# Reshaping a minibinder against ribonuclease P protein component 2

A phenylalanine on a strand marks this site on ribonuclease P protein component 2 from Halobacteria. Nearby, helices present small nonpolar side chains, leucines and positive charges. Every structure and binding verdict here comes from computation, not experiment.

Target: MKHLPKHLQPRYRYLAVEFTLAHERSVTREEFQKACWVSARQLLGDTGSANCGLQVVKFTFNNEHGKAIVRVRRNTESKARAAIACIAKISDTPAFIFIRGTSGTVRSCEEKYLHGPSL

Starting binder: SSYEEVLQLLVELFRVLIRLMDEMEEEEEEEGEEGRREFEKIIDELLEELEEMVNEMKRRMLRAMKRERRKQ

Structure prediction before any mutation:
């Protein structure tokens, strides 16, 4: 891999996330996004959560199983992982959320961590 | 339940580790850049361990829920 100066390095990291709901219901990208933001605010505070720049950039959901790619700013990955790991429910539904891996691109994230079957 | 109580304890540990990380970022230059980098590595390792503990709890709860569904 060729080296890159710091100002040319990617601004973002991507987290591969899978989750299973405690029971069947429909969950939207917006509900998942909100659960992430709520947990980030509770764990990191207003400034810390804003610094993560957390955004759900890919989302699929089938029955009780969801897959997502969450974009965060470089150098906030550890804090964002902690916030996502701490999510106990999406809206009012208990959820079991697992971070499968991280990468520098959406494509790499999907190929490495979200290609296979859900939990 | 005991799951929710243990999860809340783990959340509090996450909060402590993140507070320590934030306090180190605010310290001006007593240990230098190398000392700060080593401290951050230790905190990151602890965060990884804590995440794995949470994942193991989640896996156990998922298995229990799947067993209960099969009974219904």
């Amino acid at each position: 891999m060729k080296h890159l100066p710091k100002h040319l390095q990617p601004r973002y990291r991507y987290l591969a996330v899978e989750f299973t709901l405690a029971h069947e219901r429909s969950v939207t990208r917006e509900e998942f996004q909100k659960a992430c933001w709520v947990s980030a605010r509770q764990l990191l505070g207003d400034t810390g959560s804003a610094n993560c720049g957390l955004q759900v950039v890919k989302f699929t959901f089938n029955n009780e199983h969801g897959k997502a790619i969450v974009r965060v700013r470089r150098n906030t990955e550890s804090k964002a992982r902690a916030a996502i790991a701490c999510i106990a429910k999406i809206s009012d539904t208990p959820a079991f959320i697992f971070i499968r891996g991280t990468s520098g691109t959406v494509r790499s994230c999907e190929e490495k961590y979200l290609h296979g079957p859900s939990l | 339940s005991s799951y929710e109580e243990v999860l809340q304890l783990l959340v509090e540990l996450f909060r402590v580790l993140i507070r320590l990380m934030d306090e180190m970022e605010e310290e001006e230059e007593e240990e230098g850049e190398e000392g700060r980098r080593e401290f951050e590595k230790i905190i990151d390792e602890l965060l990884e361990e804590l995440e794995e503990m949470v994942n193991e709890m989640k896996r156990r709860m998922l298995r229990a829920m799947k067993r209960e569904r099969r009974k219904q």

Swaps always refer to the 72-residue binder: those up to position 22 lie in its first helix, and the rest in its second. Each design is built on and compared with the incumbent, the best so far.

## G35E + L62I

Q: Does G35E + L62I compromise predicted binding relative to the start?

A: No, it improves it, and this becomes the incumbent. Ile62 keeps leucine's contacts with target Phe96 and Phe98 but leaves Thr20. Position 35 makes no lasting contact, though glutamate may steady the helix better than glycine. Neither swap is isolated.

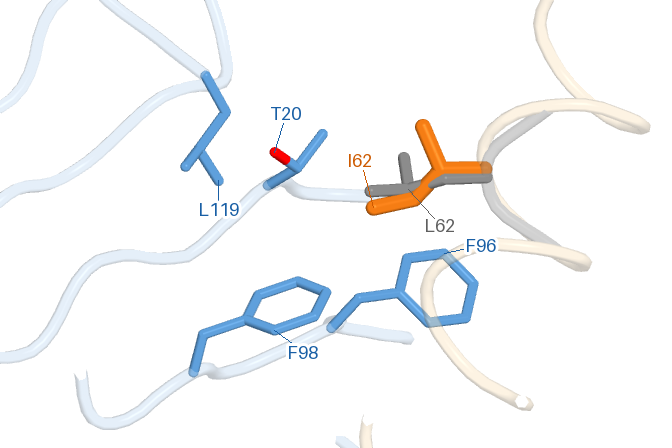
L62I beside target Thr20, Phe96 and Phe98, with the old side chain gray, the new orange and the target blue. Dashes in these pictures mark polar contacts in a single prediction; a bond that most other predictions lack is treated as absent in the text.

## F14K + E48H + V54L

Q: Is F14K + E48H + V54L likely to strengthen binding?

A: No, it probably weakens it. Phe14 rests against target Ala82 and Cys86; lysine hydrogen-bonds to the Ala82 backbone but brings charge to a nonpolar patch, a plausible cost. His48 and Leu54 only graze the target.

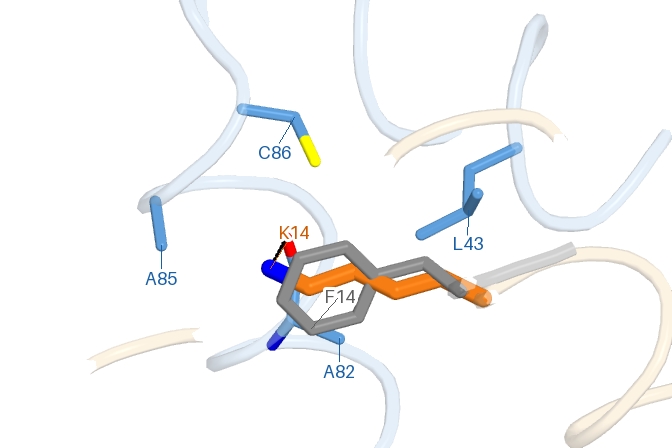
F14K near target Leu43, Ala82, Ala85 and Cys86.

## D22N + M61H

Q: Could you help me understand how D22N + M61H affects target recognition?

A: Predicted recognition is essentially unchanged, so the incumbent stays. Asn22 turns a salt bridge with target Lys79 into a hydrogen bond, and His61 meets target Phe96 as methionine does. That bridge seems dispensable.

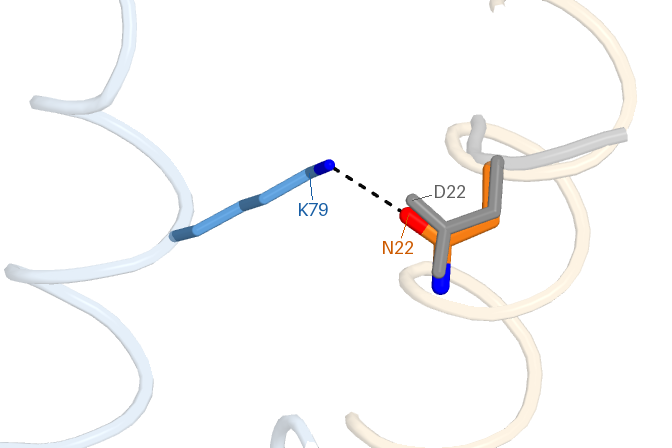
D22N beside target Lys79.

## F14Y + M21F

Q: Does F14Y + M21F compromise modelled binding?

A: Yes. Tyr14 keeps target Ala82 and Cys86 and adds Leu43, while Phe21 loosens methionine's contact with target Lys79. Either that loosening or a hydroxyl in nonpolar surroundings could be responsible.

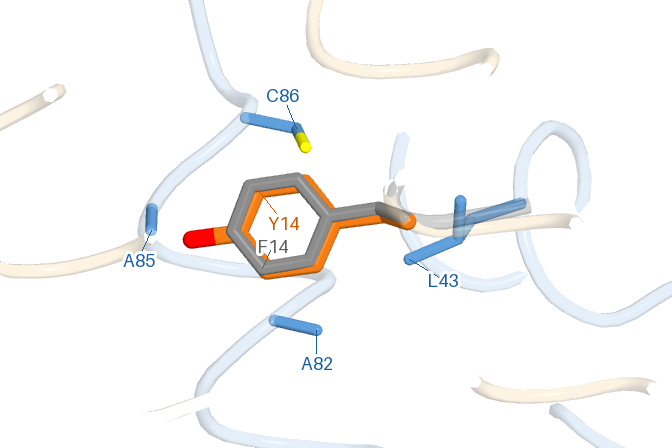
F14Y among target Leu43, Ala82, Ala85 and Cys86.

## F14W + E51Y + K66L

Q: Is F14W + E51Y + K66L likely to strengthen binding?

A: No, weaker binding is predicted. Trp14 loses target Cys86. Tyr51 lies against target Arg81, Ala82 and Ala85 but gives up glutamate's salt bridge to Arg81, which the added surface may not repay. Position 66 stays clear of the target.

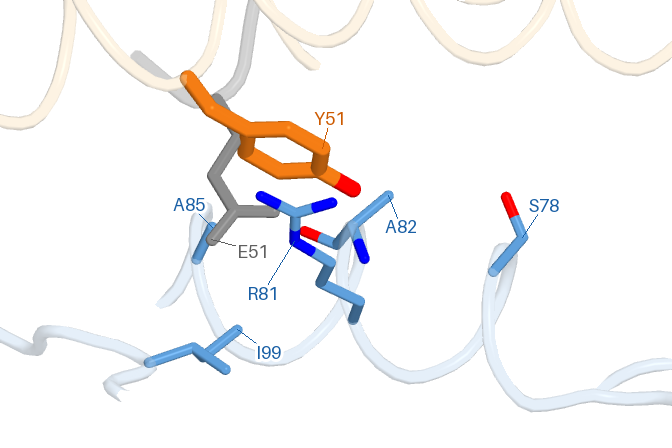
E51Y near target Arg81, Ala82 and Ala85.

## D44Y + M65I

Q: What does D44Y + M65I do to recognition?

A: It looks about the same in the model, and neither swap is kept. Tyr44 replaces a hydrogen bond to target Ser78 with packing. Ile65 retains target Ala22 and adds Phe96, preserving a nonpolar contact.

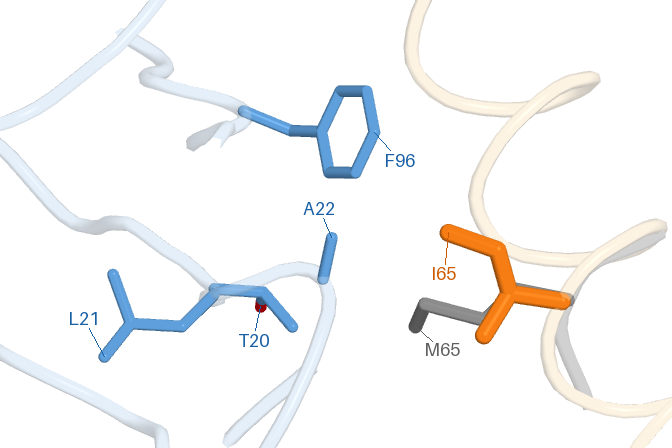
M65I near target Ala22 and Phe96.

## F14H + R15K + E51W

Q: Does F14H + R15K + E51W compromise predicted binding?

A: Yes. His14 loses target Cys86, and Lys15 trades arginine's hydrogen bond to the target Gln42 backbone for contact with Leu43. Trp51 covers target Ala82, Ala85 and Cys86 but cannot pair with Arg81's charge. Any of these losses could matter.

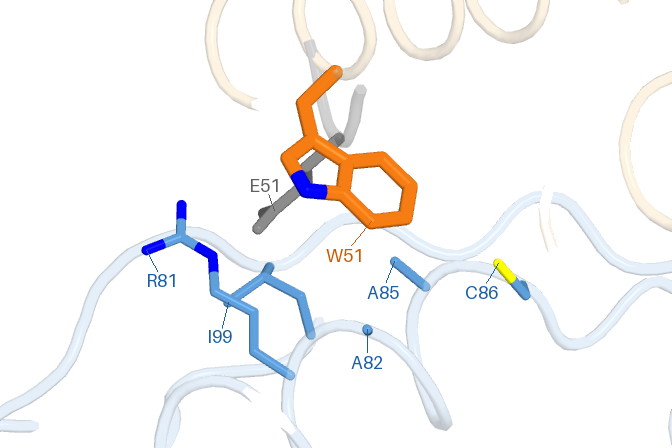
E51W near target Arg81, Ala82, Ala85 and Cys86.

## E51V + V54F

Q: Is E51V + V54F likely to strengthen binding?

A: No, it probably weakens it. Val51 touches target Ala85, and Phe54 reaches further than valine onto Ala85 and Cys86. The bridge to target Arg81 disappears again, suggesting that charge matters here even with Phe14 intact.

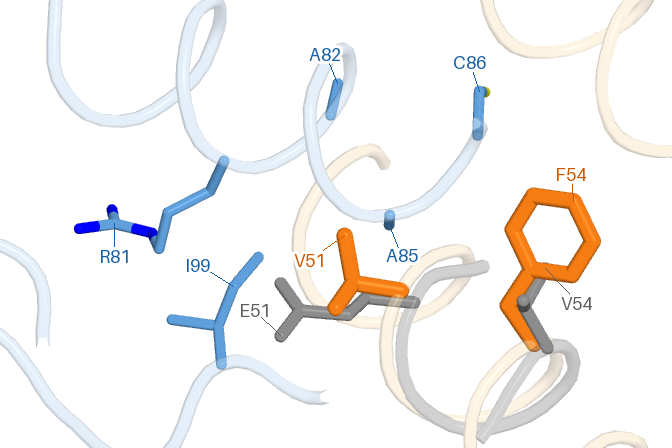
E51V + V54F near target Arg81, Ala85 and Cys86.

## N55Y + M61F

Q: How does N55Y + M61F affect recognition?

A: Predicted recognition suffers badly. Tyr55 keeps target Phe98 and adds a hydrogen bond to the Ile99 backbone, but Phe61 loses target Phe96 and binder Arg59 leaves Phe98. The larger rings may fit poorly against this strand.

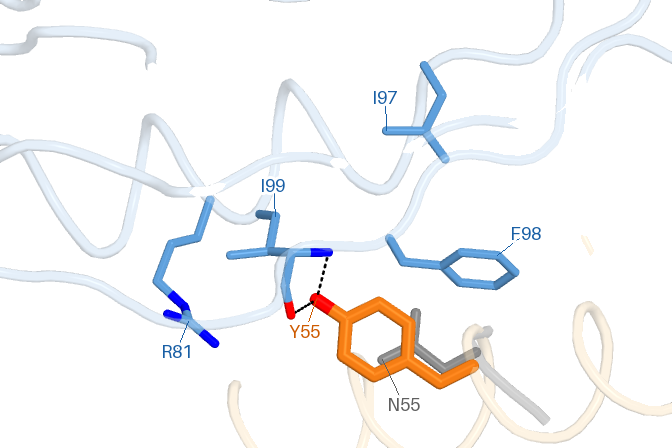
N55Y beside target Phe98 and Ile99.

## I18M + R59Q

Q: Does I18M + R59Q compromise modelled binding?

A: No, it roughly matches the incumbent, which stays. Met18 keeps target Leu43 and Leu44 and reaches Lys79. Gln59 rests against target Phe98 as arginine does, so that contact apparently needs no charge.

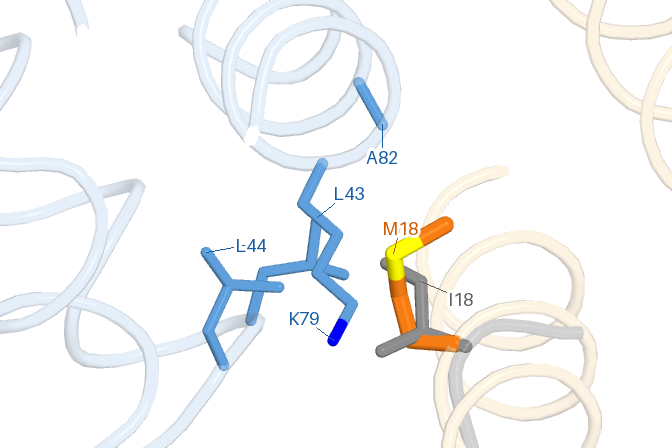
I18M near target Leu43, Leu44 and Lys79.

## E51F + K58Q + R69I

Q: Is E51F + K58Q + R69I likely to strengthen binding?

A: No, a decline is predicted. Phe51 exchanges the salt bridge to target Arg81 for packing, although binder Glu48 takes up a bridge. Lys58 hydrogen-bonds to the backbone of target Ala85 and Ile97; shorter glutamine keeps only the Ala85 bond and leaves Phe96 and Phe98. Ile69 abandons arginine's polar links to target Ala22 and Glu64.

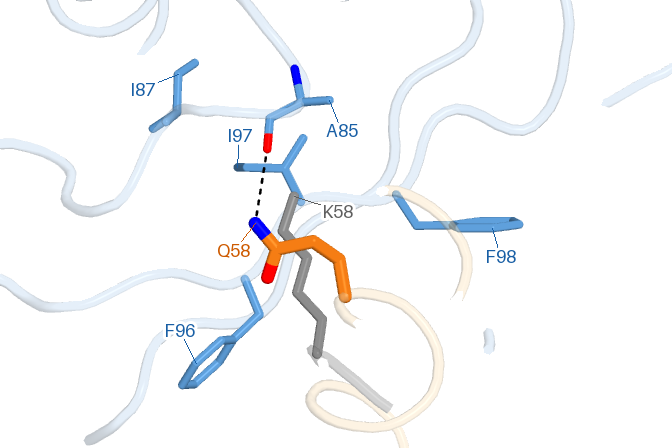
K58Q near target Ala85, Phe96, Ile97 and Phe98.

## R15M + D22N + L47Y

Q: Can you explain the effect of R15M + D22N + L47Y on recognition?

A: Predicted recognition improves, making this the new incumbent. Leu47 merely brushes target Ser78, whereas Tyr47 nestles among target Leu43, Leu44, Ser78, Lys79 and Ala82, plausibly filling space leucine cannot. Met15 trades the hydrogen bond to target Gln42 for nonpolar contact with Leu43, and Asn22 disengages. The pose shifts: binder Phe14 leaves target Ala82 and Cys86, while binder Tyr3 gains target Ala88 and a backbone hydrogen bond to Ala95.

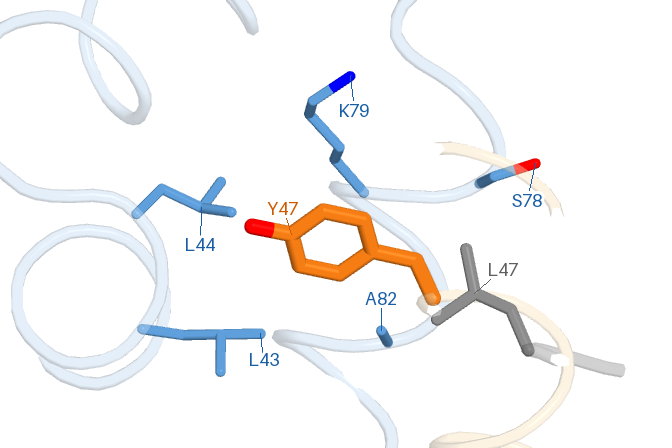
L47Y among target Leu43, Leu44, Ser78, Lys79 and Ala82.

## E48K + N55L

Q: Does E48K + N55L compromise predicted binding?

A: Yes. Lys48 loses the hydrogen bond that glutamate now makes to target Ser78, and may be repelled by target Lys79 and Arg81. Leu55 touches target Phe98 just as asparagine does, so contacts leave its role unexplained.

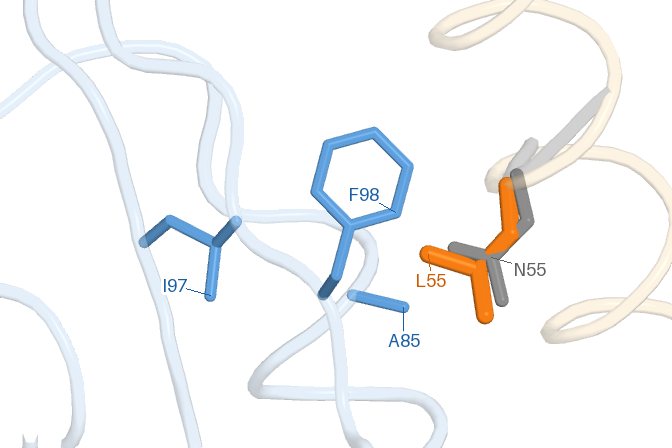
N55L near target Ala85, Ile97 and Phe98.

## Y47E + E48L + M65I

Q: Is Y47E + E48L + M65I likely to strengthen binding?

A: No, predicted binding is far weaker. Glu47 only skims target Ser78 and Ala82, Leu48 loses Ser78, and the pose shifts, pulling binder Tyr3 away. Ile65 retains target Phe96 and is tolerated in an earlier design, so suspicion falls on the other swaps.

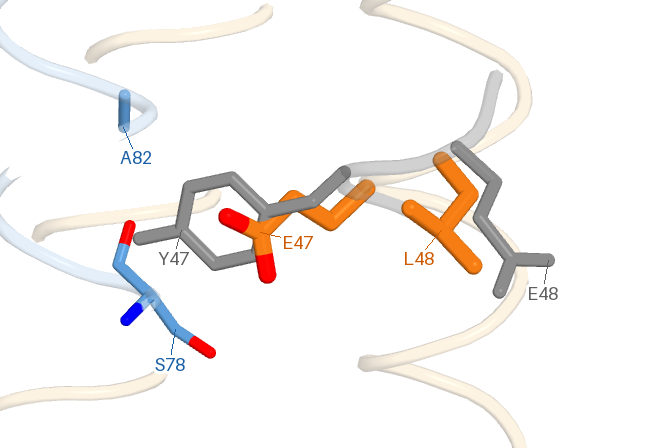
Y47E + E48L near target Ser78 and Ala82, with the old binder laid onto the new pose.

## L7M + D44E + Y47E

Q: What happens to recognition with L7M + D44E + Y47E?

A: It suffers in the model. Met7 preserves leucine's contacts with target Cys86 and Ala88. Glu44 loses aspartate's salt bridge to target Lys79, and Glu47 hardly reaches Ser78. Glutamate seems a poor substitute for a ring among the target's leucines.

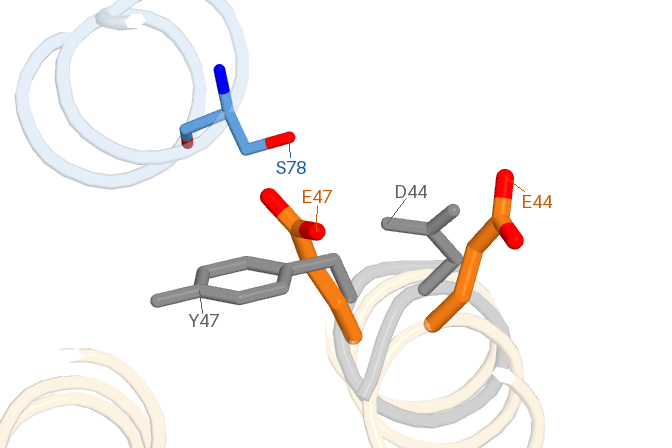
Y47E + D44E near target Ser78, with the old binder overlaid on the new pose.

## K58I + M61Y + M65W

Q: Does K58I + M61Y + M65W compromise modelled binding?

A: Yes, severely. Ile58 lies against target Phe96, Ile97 and Phe98 but cannot make lysine's hydrogen bonds, a likely cost. Tyr61 keeps target Phe96, while Trp65 leaves it for Ala22; their bulk may also contribute.

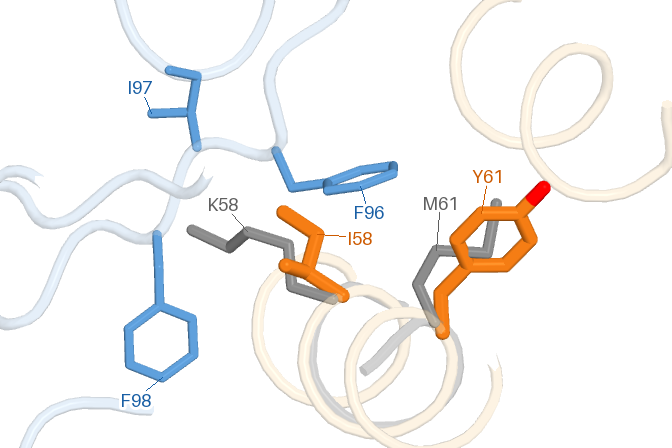
K58I + M61Y near target Phe96, Ile97 and Phe98, with the old binder laid onto the new pose.

## E48Y + E51S

Q: Is E48Y + E51S likely to strengthen binding?

A: No, it probably weakens it greatly. Tyr48 loses target Ser78, and little Ser51 forfeits the bridge to target Arg81, scarcely reaching Ala85. Removing both acids presumably leaves this positive patch poorly matched.

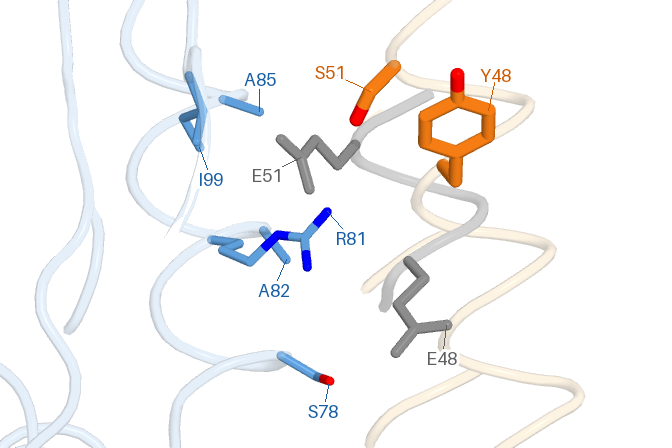
E51S + E48Y near target Ser78, Arg81 and Ala85.

## M21R + Y47E

Q: How does M21R + Y47E change recognition?

A: Predicted recognition drops sharply. Glu47 hydrogen-bonds to target Ser78 but surrenders tyrosine's broad packing, and binder Asp44 loses its bridge to target Lys79. Arg21, replacing an unengaged methionine, only grazes Ser78. Every Y47E design fares worse, pointing to the ring's value.

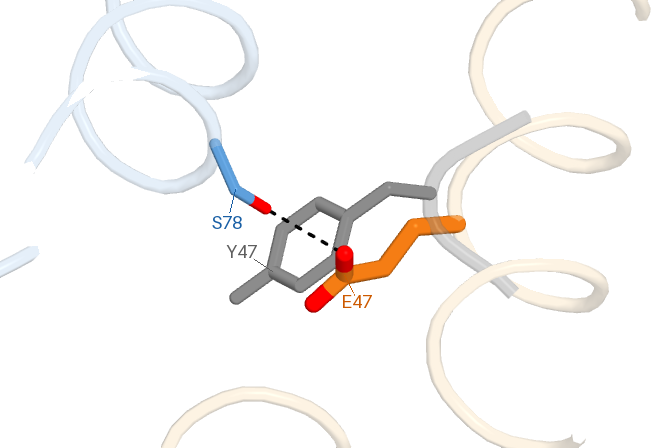
Y47E beside target Ser78, with the old binder overlaid on the new pose.

## What this target wants

The best design carries R15M + D22N + G35E + L47Y + L62I. It is predicted to bind better than the start, with a confidently modelled interface.

Final binder: SSYEEVLQLLVELFMVLIRLMNEMEEEEEEEGEEERREFEKIIDELYEELEEMVNEMKRRMIRAMKRERRKQ

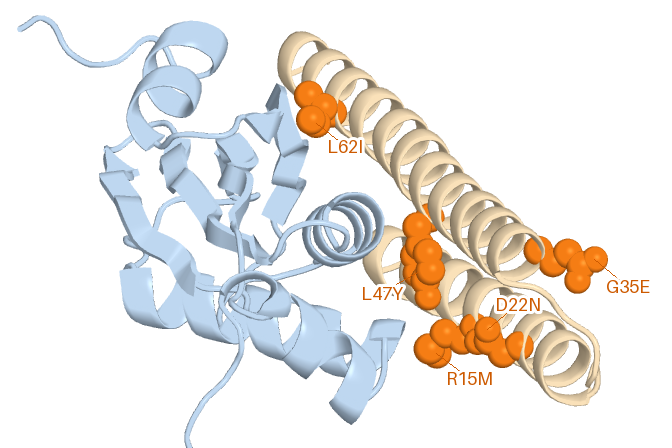
The final complex, with the target pale blue, the binder pale orange and side chains differing from the start as orange spheres.

Because swaps come in groups, lessons about single positions are inferences. The predictions favor tyrosine at binder position 47, among target Leu43, Leu44, Lys79 and Ala82, with Phe14 and Met15 also covering Leu43. They favor acids facing the target's positive helix: Glu51 for Arg81, Glu48 for Ser78 and, less clearly, Asp44 for Lys79.

At the strand, they favor Lys58 bonding to the target backbone, compact Asn55, and moderately sized Met61, Ile62 and Met65 against target Phe96 and Phe98. Binder Tyr3, Leu7 and Val11 extend the interface over target Cys86 and Ala88.

The predictions argue against glutamate at 47, replacing Phe14, Glu51 or Lys58, and large aromatics at 55, 61 or 65. Extra packing alone does not earn a better prediction, especially when it costs a well-placed polar contact.